Student: The design is a nanobody against ribosome-binding factor A.

The target sequence is: MFLEEKLCLKKNMGRLAQDMKREVIAIIGRLKDPRLEGGLLTVTRLDVTPDLDVAKVYVSVMGREDGPKPAIEALNRAAGHVRTEVSKKMHIRKAPRFIFVEDDGAAYAAHINELLRTLNVNGDAEETSQPEETEE

The starting nanobody is: ELQLVESGGGLVQAGGSLTVSCAASGRTFSSYTLGWSRQAPGKERELVAAIDKKGYADYADTVKGRFTISRDNAKNTLYLQMNSLKPEDTAMYYCAAFRGRLDIPAYWGQGTQVTVSG

Computed backbone of the complex, before any changes:
């Protein structure tokens, strides 16, 4: 019973992280920062500490001639704004501090595959399997 | 508004090569970042190549060194040259145009099937 309660709490934190990830994605897509022009950003993972102090946002950057680092730096410069918007949108008094980090595709994929093997019981670590059409 | 139509898919032997094309009709082709995504049955969509408005190209690690994306703005056409094909490259290949900075297409086509027999 205690282990099942821990698993329920873990699922609740996973849902919170997914909701927060969705809000962060929407916010960074609308940032009016010329340093974010060019290329494509994919938010691949958001890890938040249980006390909601810090959230690491893993971002894959494809198609920028200047590489991923300038985009990651610009996102981190906007982290305070992102924190404010997440607090407003999710109606929480204290959003975590956001830290944007580059997602190394090969290392990330290997880490996720290993995590899936060891945590197969969760079953909801899968990415969306169907393309979604988006009208902007 | 942009319409995208993929073509050039087919059956190819492992180790072989194939070029798929994407013809665009409509305005502002040159103002989009373009890309190729693929999806195999039961698998998630994967962006395998992207090319920005200035022609800078980038690739997923799974295809780097084997695939080449290019665009011809005069012909409103996007290309994907695929070399050293493997059975795991078998998928429906979709051309996509991105309006914003997120990996969320504004437009995409119906896809062209690429099948690699081993």
């Amino acid at each position: 019973m205690f282990l099942e309660e821990k698993l329920c709490l873990k699922k609740n934190m996973g849902r919170l992280a997914q909701d927060m990830k969705r809000e962060v994605i929407a916010i960074i897509g609308r940032l009016k920062d010329p340093r974010l022009e060019g290329g494509l950003l994919t938010v691949t993972r958001l890890d938040v500490t249980p006390d909601l102090d810090v959230a690491k946002v893993y971002v894959s950057v494809m198609g920028r001639e200047d590489g991923p680092k300038p985009a990651i730096e610009a996102l981190n410069r906007a982290a305070g704004h992102v924190r404010t918007e997440v607090s407003k949108k999710m109606h929480i008094r204290k959003a975590p501090r956001f830290i944007f980090v580059e997602d190394d595709g090969a290392a990330y994929a290997a880490h996720i595959n290993e995590l899936l093997r060891t945590l197969n019981v969760n079953g909801d670590a899968e990415e969306t399997s169907q393309p979604e059409e988006t009208e902007e | 508004e942009l319409q995208l139509v993929e073509s050039g898919g087919g059956l190819v032997q492992a180790g072989g090569s194939l070029t798929v094309s994407c013809a665009a009709s409509g305005r502002t082709f040159s103002s989009y970042t373009l890309g190729w995504s693929r999806q195999a049955p039961g698998k998630e969509r994967e962006l395998v190549a992207a090319i920005d408005k200035k022609g800078y190209a980038d690739y997923a690690d799974t295809v780097k060194g084997r695939f080449t994306i290019s665009r011809d703005n005069a012909k409103n056409t996007l290309y994907l040259q695929m070399n050293s094909l493997k059975p795991e490259d078998t998928a429906m290949y979709y051309c996509a145009a991105f309006r914003g900075r997120l990996d969320i297409p504004a437009y995409w086509g119906q896809g062209t099937q690429v099948t690699v027999s081993g």

How does it sit on the target?

Tutor: Every effect here rests on a score for a predicted interface, so structures and outcomes are both computed, not measured. Numbering runs sequentially along each chain, with no antibody scheme.

In CDR3, R101 and L102 meet a largely helical patch spanning target I25 to L36, while R101 and D103 make main-chain hydrogen bonds with target strand residue L41. Binder T33 and F98 rest on target L40, and binder L47 and A50 on target M62. In CDR2, Y56 and D58 cover the target stretch from M62 to E65. Framework D61 lies near a like charge, target D104.

Student: What does the first round, R101I/L102W in CDR3, do?

Tutor: It is predicted to weaken binding greatly. R101 hydrogen-bonds to the backbone of target I28, G29, L31 and L36, and L102 fits against target I25, I28 and G29. Isoleucine cannot make those side-chain bonds and tryptophan may be too bulky, but the variant has no reliable placement, and neither mutation can be blamed alone.

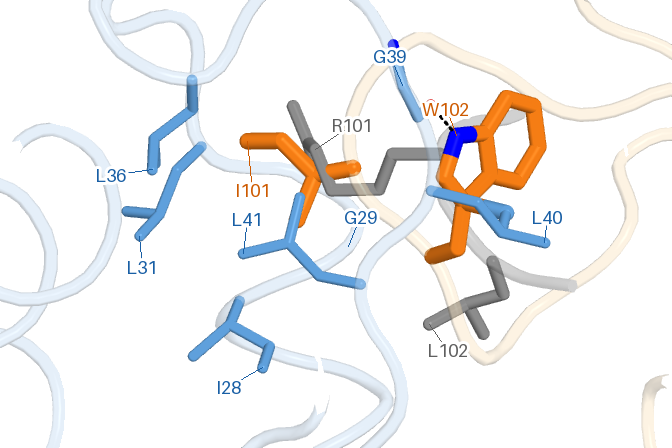
R101I/L102W near target I28, G29, L31 and L36, with old side chains gray, new ones orange and target residues blue. Throughout, dashed lines are the polar contacts of just the one model drawn; the text follows the consensus of the predictions, so the two can differ.

Student: How about Y56S in CDR2?

Tutor: That is inferior by the score to the start, which remains the current lead. The tyrosine lies along target loop residues G63, R64 and E65. Serine probably covers too little of that surface, although its own position is uncertain.

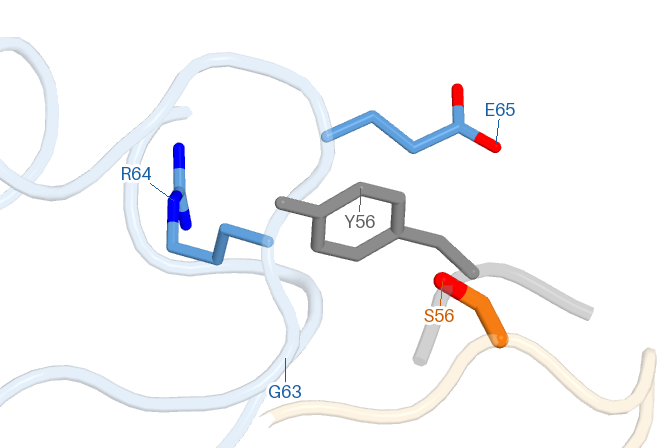
Y56S beside target G63, R64 and E65.

Student: And R101V by itself?

Tutor: Affinity is expected to be reduced. Valine is short and nonpolar, so it presumably cannot reach or bond with the target backbone around I28 and L31 as arginine does. The prediction gives no dependable arrangement in which to check this.

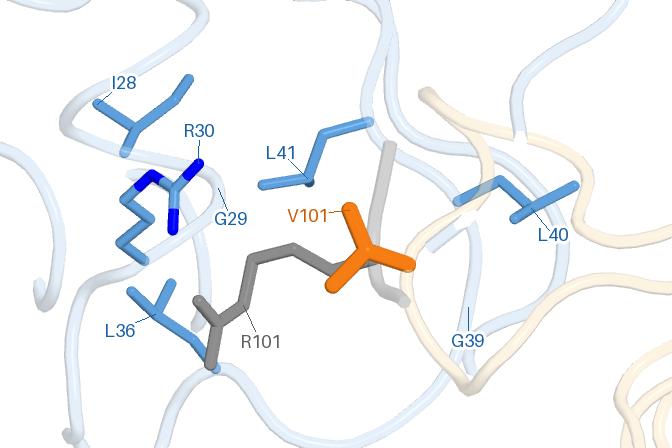
R101V overlaid on the earlier pose, near target I28, G29, L36 and L41.

Student: What comes of D103Y/P105L in CDR3?

Tutor: The pair is far inferior by the score. Besides pairing with target L41, D103 touches and hydrogen-bonds to target T42, whereas P105 has no lasting contact. Tyrosine might disturb the strand contact, or losing proline might loosen the loop. The variant's fit is unresolved, so both remain possible.

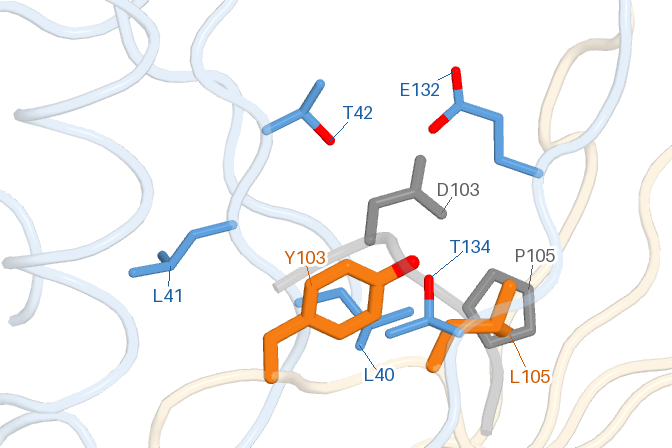
D103Y/P105L overlaid on the earlier pose, with target L40, L41 and T42.

Student: What about F98L, earlier in that loop?

Tutor: It is expected to reduce affinity sharply. F98 presses against target L40, and with leucine the nanobody is no longer placed with confidence. Since both side chains are hydrophobic, the ring's size or flat shape seems to matter.

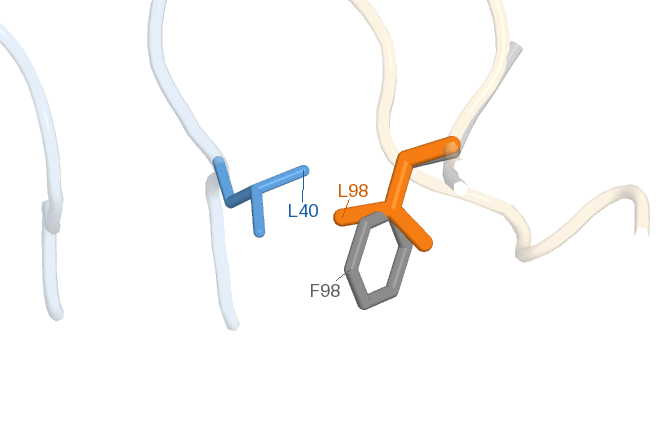
F98L overlaid on the earlier pose, beside target L40.

Student: How does Y56R/P105R fare?

Tutor: Binding is predicted to weaken greatly. One arginine replaces the ring lying on target G63 to E65, and the other replaces a proline with no regular partner. Both add charge and flexibility, but no trustworthy model of the complex emerges, and this round cannot separate their effects.

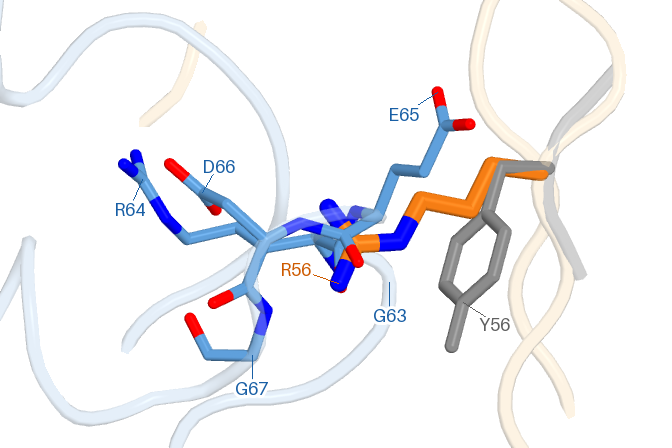
Y56R overlaid on the earlier pose, along target G63 to G67.

Student: And I104A in CDR3?

Tutor: By the score, it is far inferior. The contacts do not explain this, since binder I104 has no consistent hold on the target in the current lead and the variant's placement is unclear. Perhaps its bulk supports the shape of CDR3.

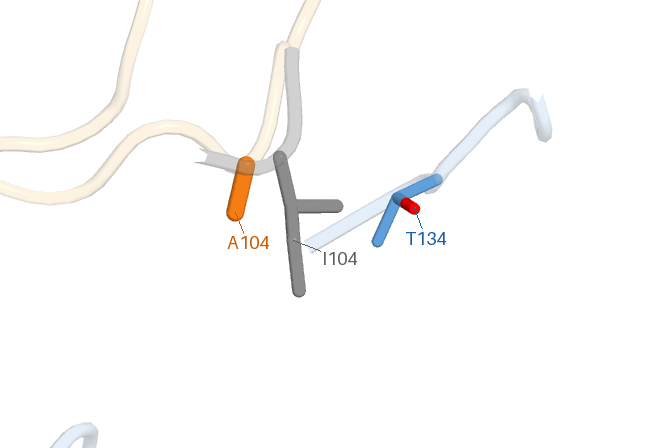
I104A overlaid on the earlier pose, with target T134.

Student: What does D58Y do in CDR2?

Tutor: A large reduction in affinity is expected. D58 sits against target M62 and G63 and hydrogen-bonds to the G63 backbone. A big ring may not fit where that short polar group does, though the variant's contacts cannot be read reliably.

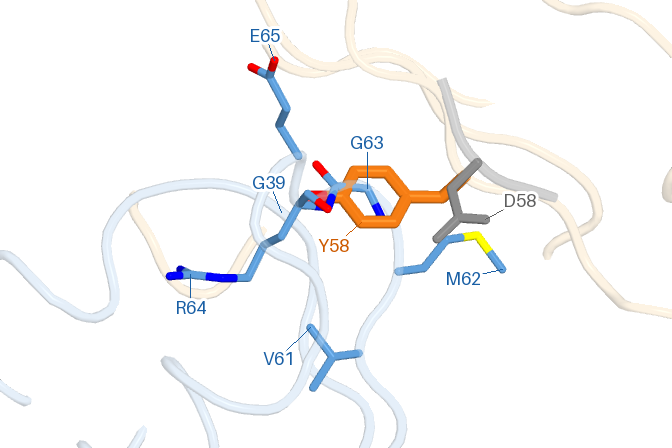
D58Y overlaid on the earlier pose, near target V61, M62, G63 and R64.

Student: What if Y56R is made alone?

Tutor: It is far inferior to the current lead by the score, so it needs no help from P105R to do harm. Again the docking is uncertain. Arginine gives up the aromatic surface on the target loop and may be repelled by target R64, which could explain why it fares worse than serine.

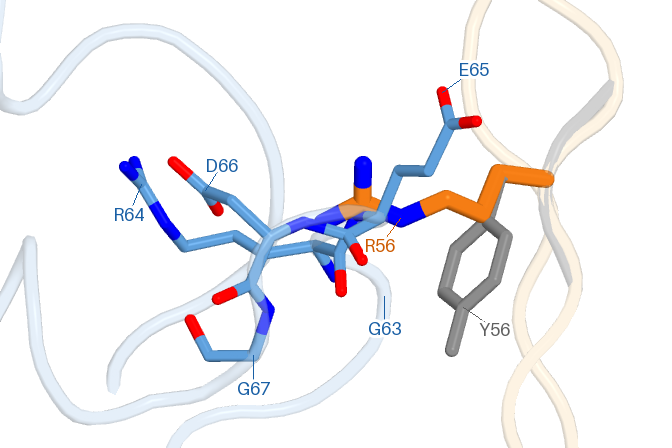
Y56R overlaid on the earlier pose, near target G63, R64, E65 and D66.

Student: And D58L?

Tutor: That is predicted to weaken binding considerably. Leucine is near aspartate in size, but its side chain cannot hydrogen-bond to target G63. No clear binding arrangement results, which suggests that hydrophobicity beside target M62 is a poor substitute.

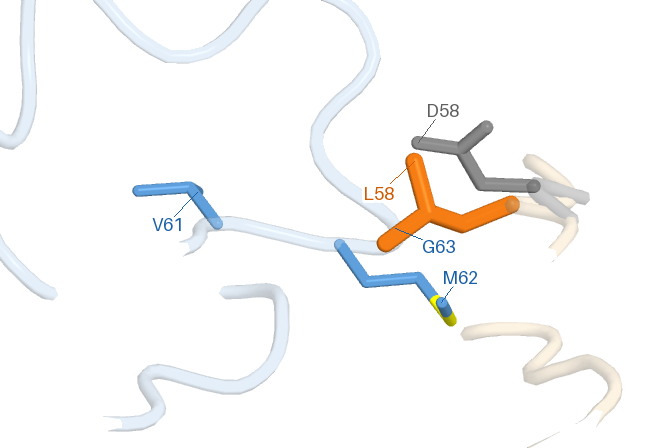
D58L overlaid on the earlier pose, with target V61, M62 and G63.

Student: What happens with D52Q/R101Y, across CDR2 and CDR3?

Tutor: This pair is far superior by the score and becomes the current lead. D52 only grazes target G63, while the longer Q52 hydrogen-bonds to its backbone. Y101 keeps the bonds to the backbone of target I28 and L31, loses those to G29 and L36, and retains the main-chain pairing with L41. It also lies against all of target I28, G29, L36 and L41. Elsewhere, framework L47 gains contact with target L40.

Tyrosine plausibly suits this site by offering a ring to the hydrophobic side chains and a hydroxyl to the backbone. Still, the mutations arrive together, so neither earns the credit alone.

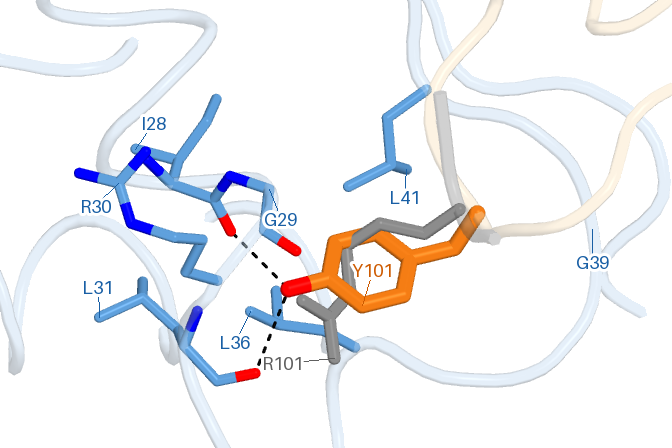
R101Y among target I28, G29, L31, L36 and L41.

Student: On that background, what does D103E do?

Tutor: It is expected to reduce affinity substantially. Glutamate keeps the main-chain bond with target L41 and both the hydrogen bond and packing with T42, so the local contacts offer no explanation. Binder L47 does lose target L40, hinting that the extra length shifts how the nanobody sits.

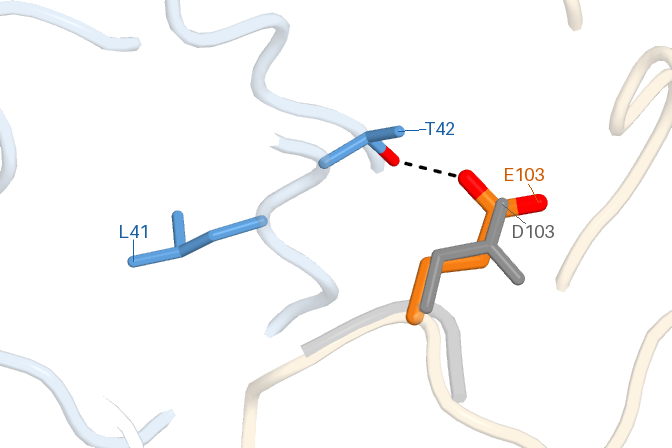
D103E with target L41 and T42, the old binder overlaid on the new pose.

Student: And L102V, next door?

Tutor: Predicted binding is much weaker. Leucine spans target I25, I28 and G29 on the helix, while valine keeps only I28 and G29. Being one carbon shorter, it apparently cannot reach across the whole hydrophobic patch.

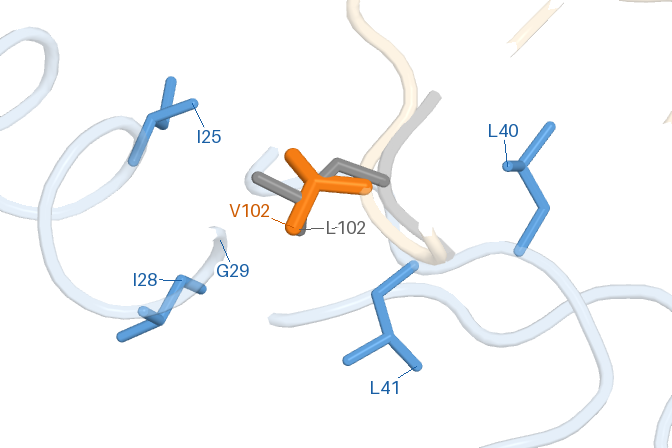
L102V facing target I25, I28 and G29.

Student: How does Y101M compare?

Tutor: It is far inferior by the score, and its position on the target is doubtful. Methionine is hydrophobic, but lacks the rigid ring and the hydroxyl that can bond to the backbone of target I28 and L31. Together with the valine result, this suggests the position needs both reach and a hydrogen-bond donor, which arginine and tyrosine share.

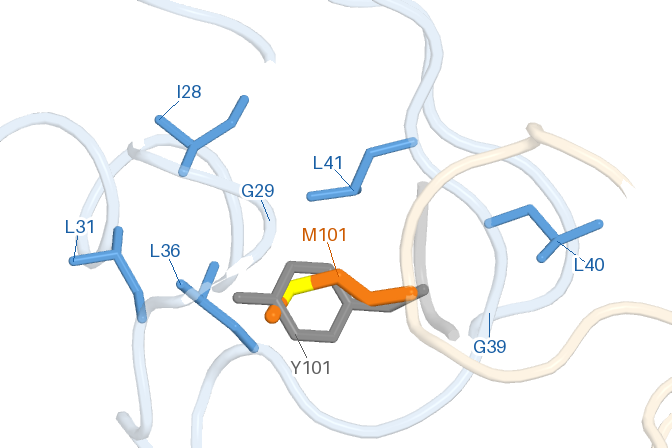
Y101M near target I28, G29, L31 and L36.

Student: What about D58N?

Tutor: Expected affinity falls steeply. Asparagine nearly matches the shape of the aspartate on target M62 and G63, yet the complex loses its well-defined arrangement. The carboxylate may be the better acceptor for the G63 backbone, a reading that also fits tyrosine and leucine.

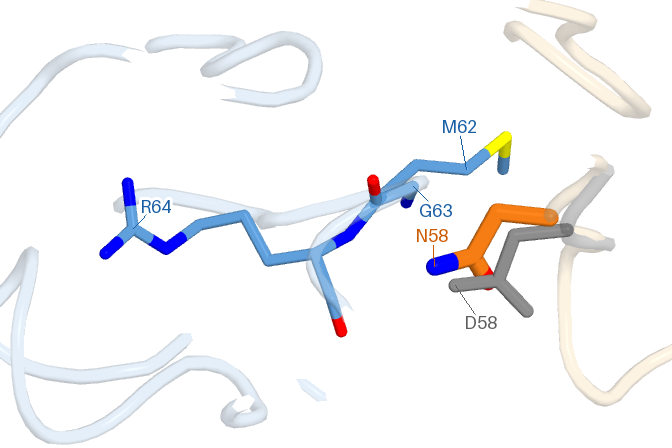
D58N overlaid on the earlier pose, beside target M62, G63 and R64.

Student: And Q52F in CDR2?

Tutor: It is predicted to strengthen binding and is carried forward. Glutamine's hydrogen bond to target G63 gives way to a ring nestled against target G39, L40, M62 and G63, while binder A50 loses touch with M62. Covering that largely nonpolar surface seems to outweigh both losses.

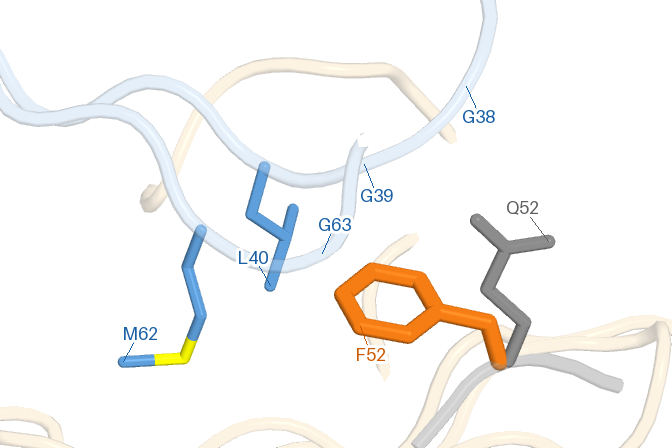
Q52F with target G39, L40, M62 and G63.

Student: Which design is best overall?

Tutor: The one carrying D52F/R101Y relative to the start. It is far superior to the start by the score, and its modelled interface is moderately confident.

Its sequence is: ELQLVESGGGLVQAGGSLTVSCAASGRTFSSYTLGWSRQAPGKERELVAAIFKKGYADYADTVKGRFTISRDNAKNTLYLQMNSLKPEDTAMYYCAAFRGYLDIPAYWGQGTQVTVSG

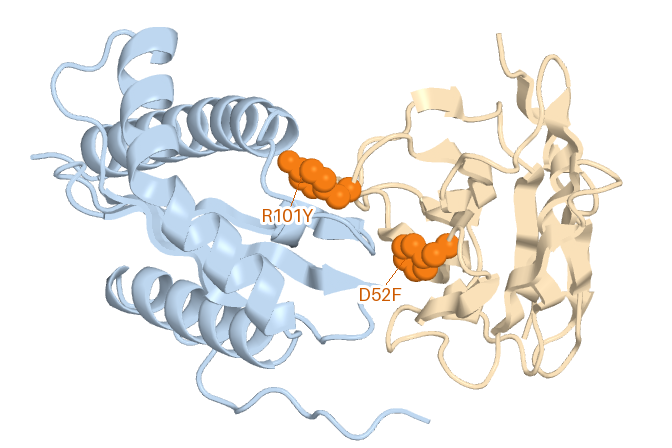
The whole final complex, with the target pale blue, the binder pale orange and the D52F/R101Y side chains as orange spheres.

Student: So what does this target want from a binder?

Tutor: The predictions favor hydrophobic coverage combined with hydrogen bonds to the target's backbone. In CDR3, that means a long side chain with a donor at 101, tyrosine in the best design, bonding to target I28 and L31. Leucine at 102 reaches target I25, which binder I104 also touches in the final model. Aspartate at 103 engages target T42, and the main chain at 101 and 103 pairs with target L41.

Around target L40 and M62, they favor phenylalanines at binder positions 98 and 52, supported by T33 and L47. At target G63, they favor binder Y56 and D58, both of which hydrogen-bond to its backbone in the final model.

They disfavor purely nonpolar side chains at 101, smaller ones at 98, 102 or 104, and serine or arginine at 56. Every replacement tried at 58 is inferior by the score. Even mutations that look conservative, such as D58N, D103E and L102V, are predicted to weaken binding greatly.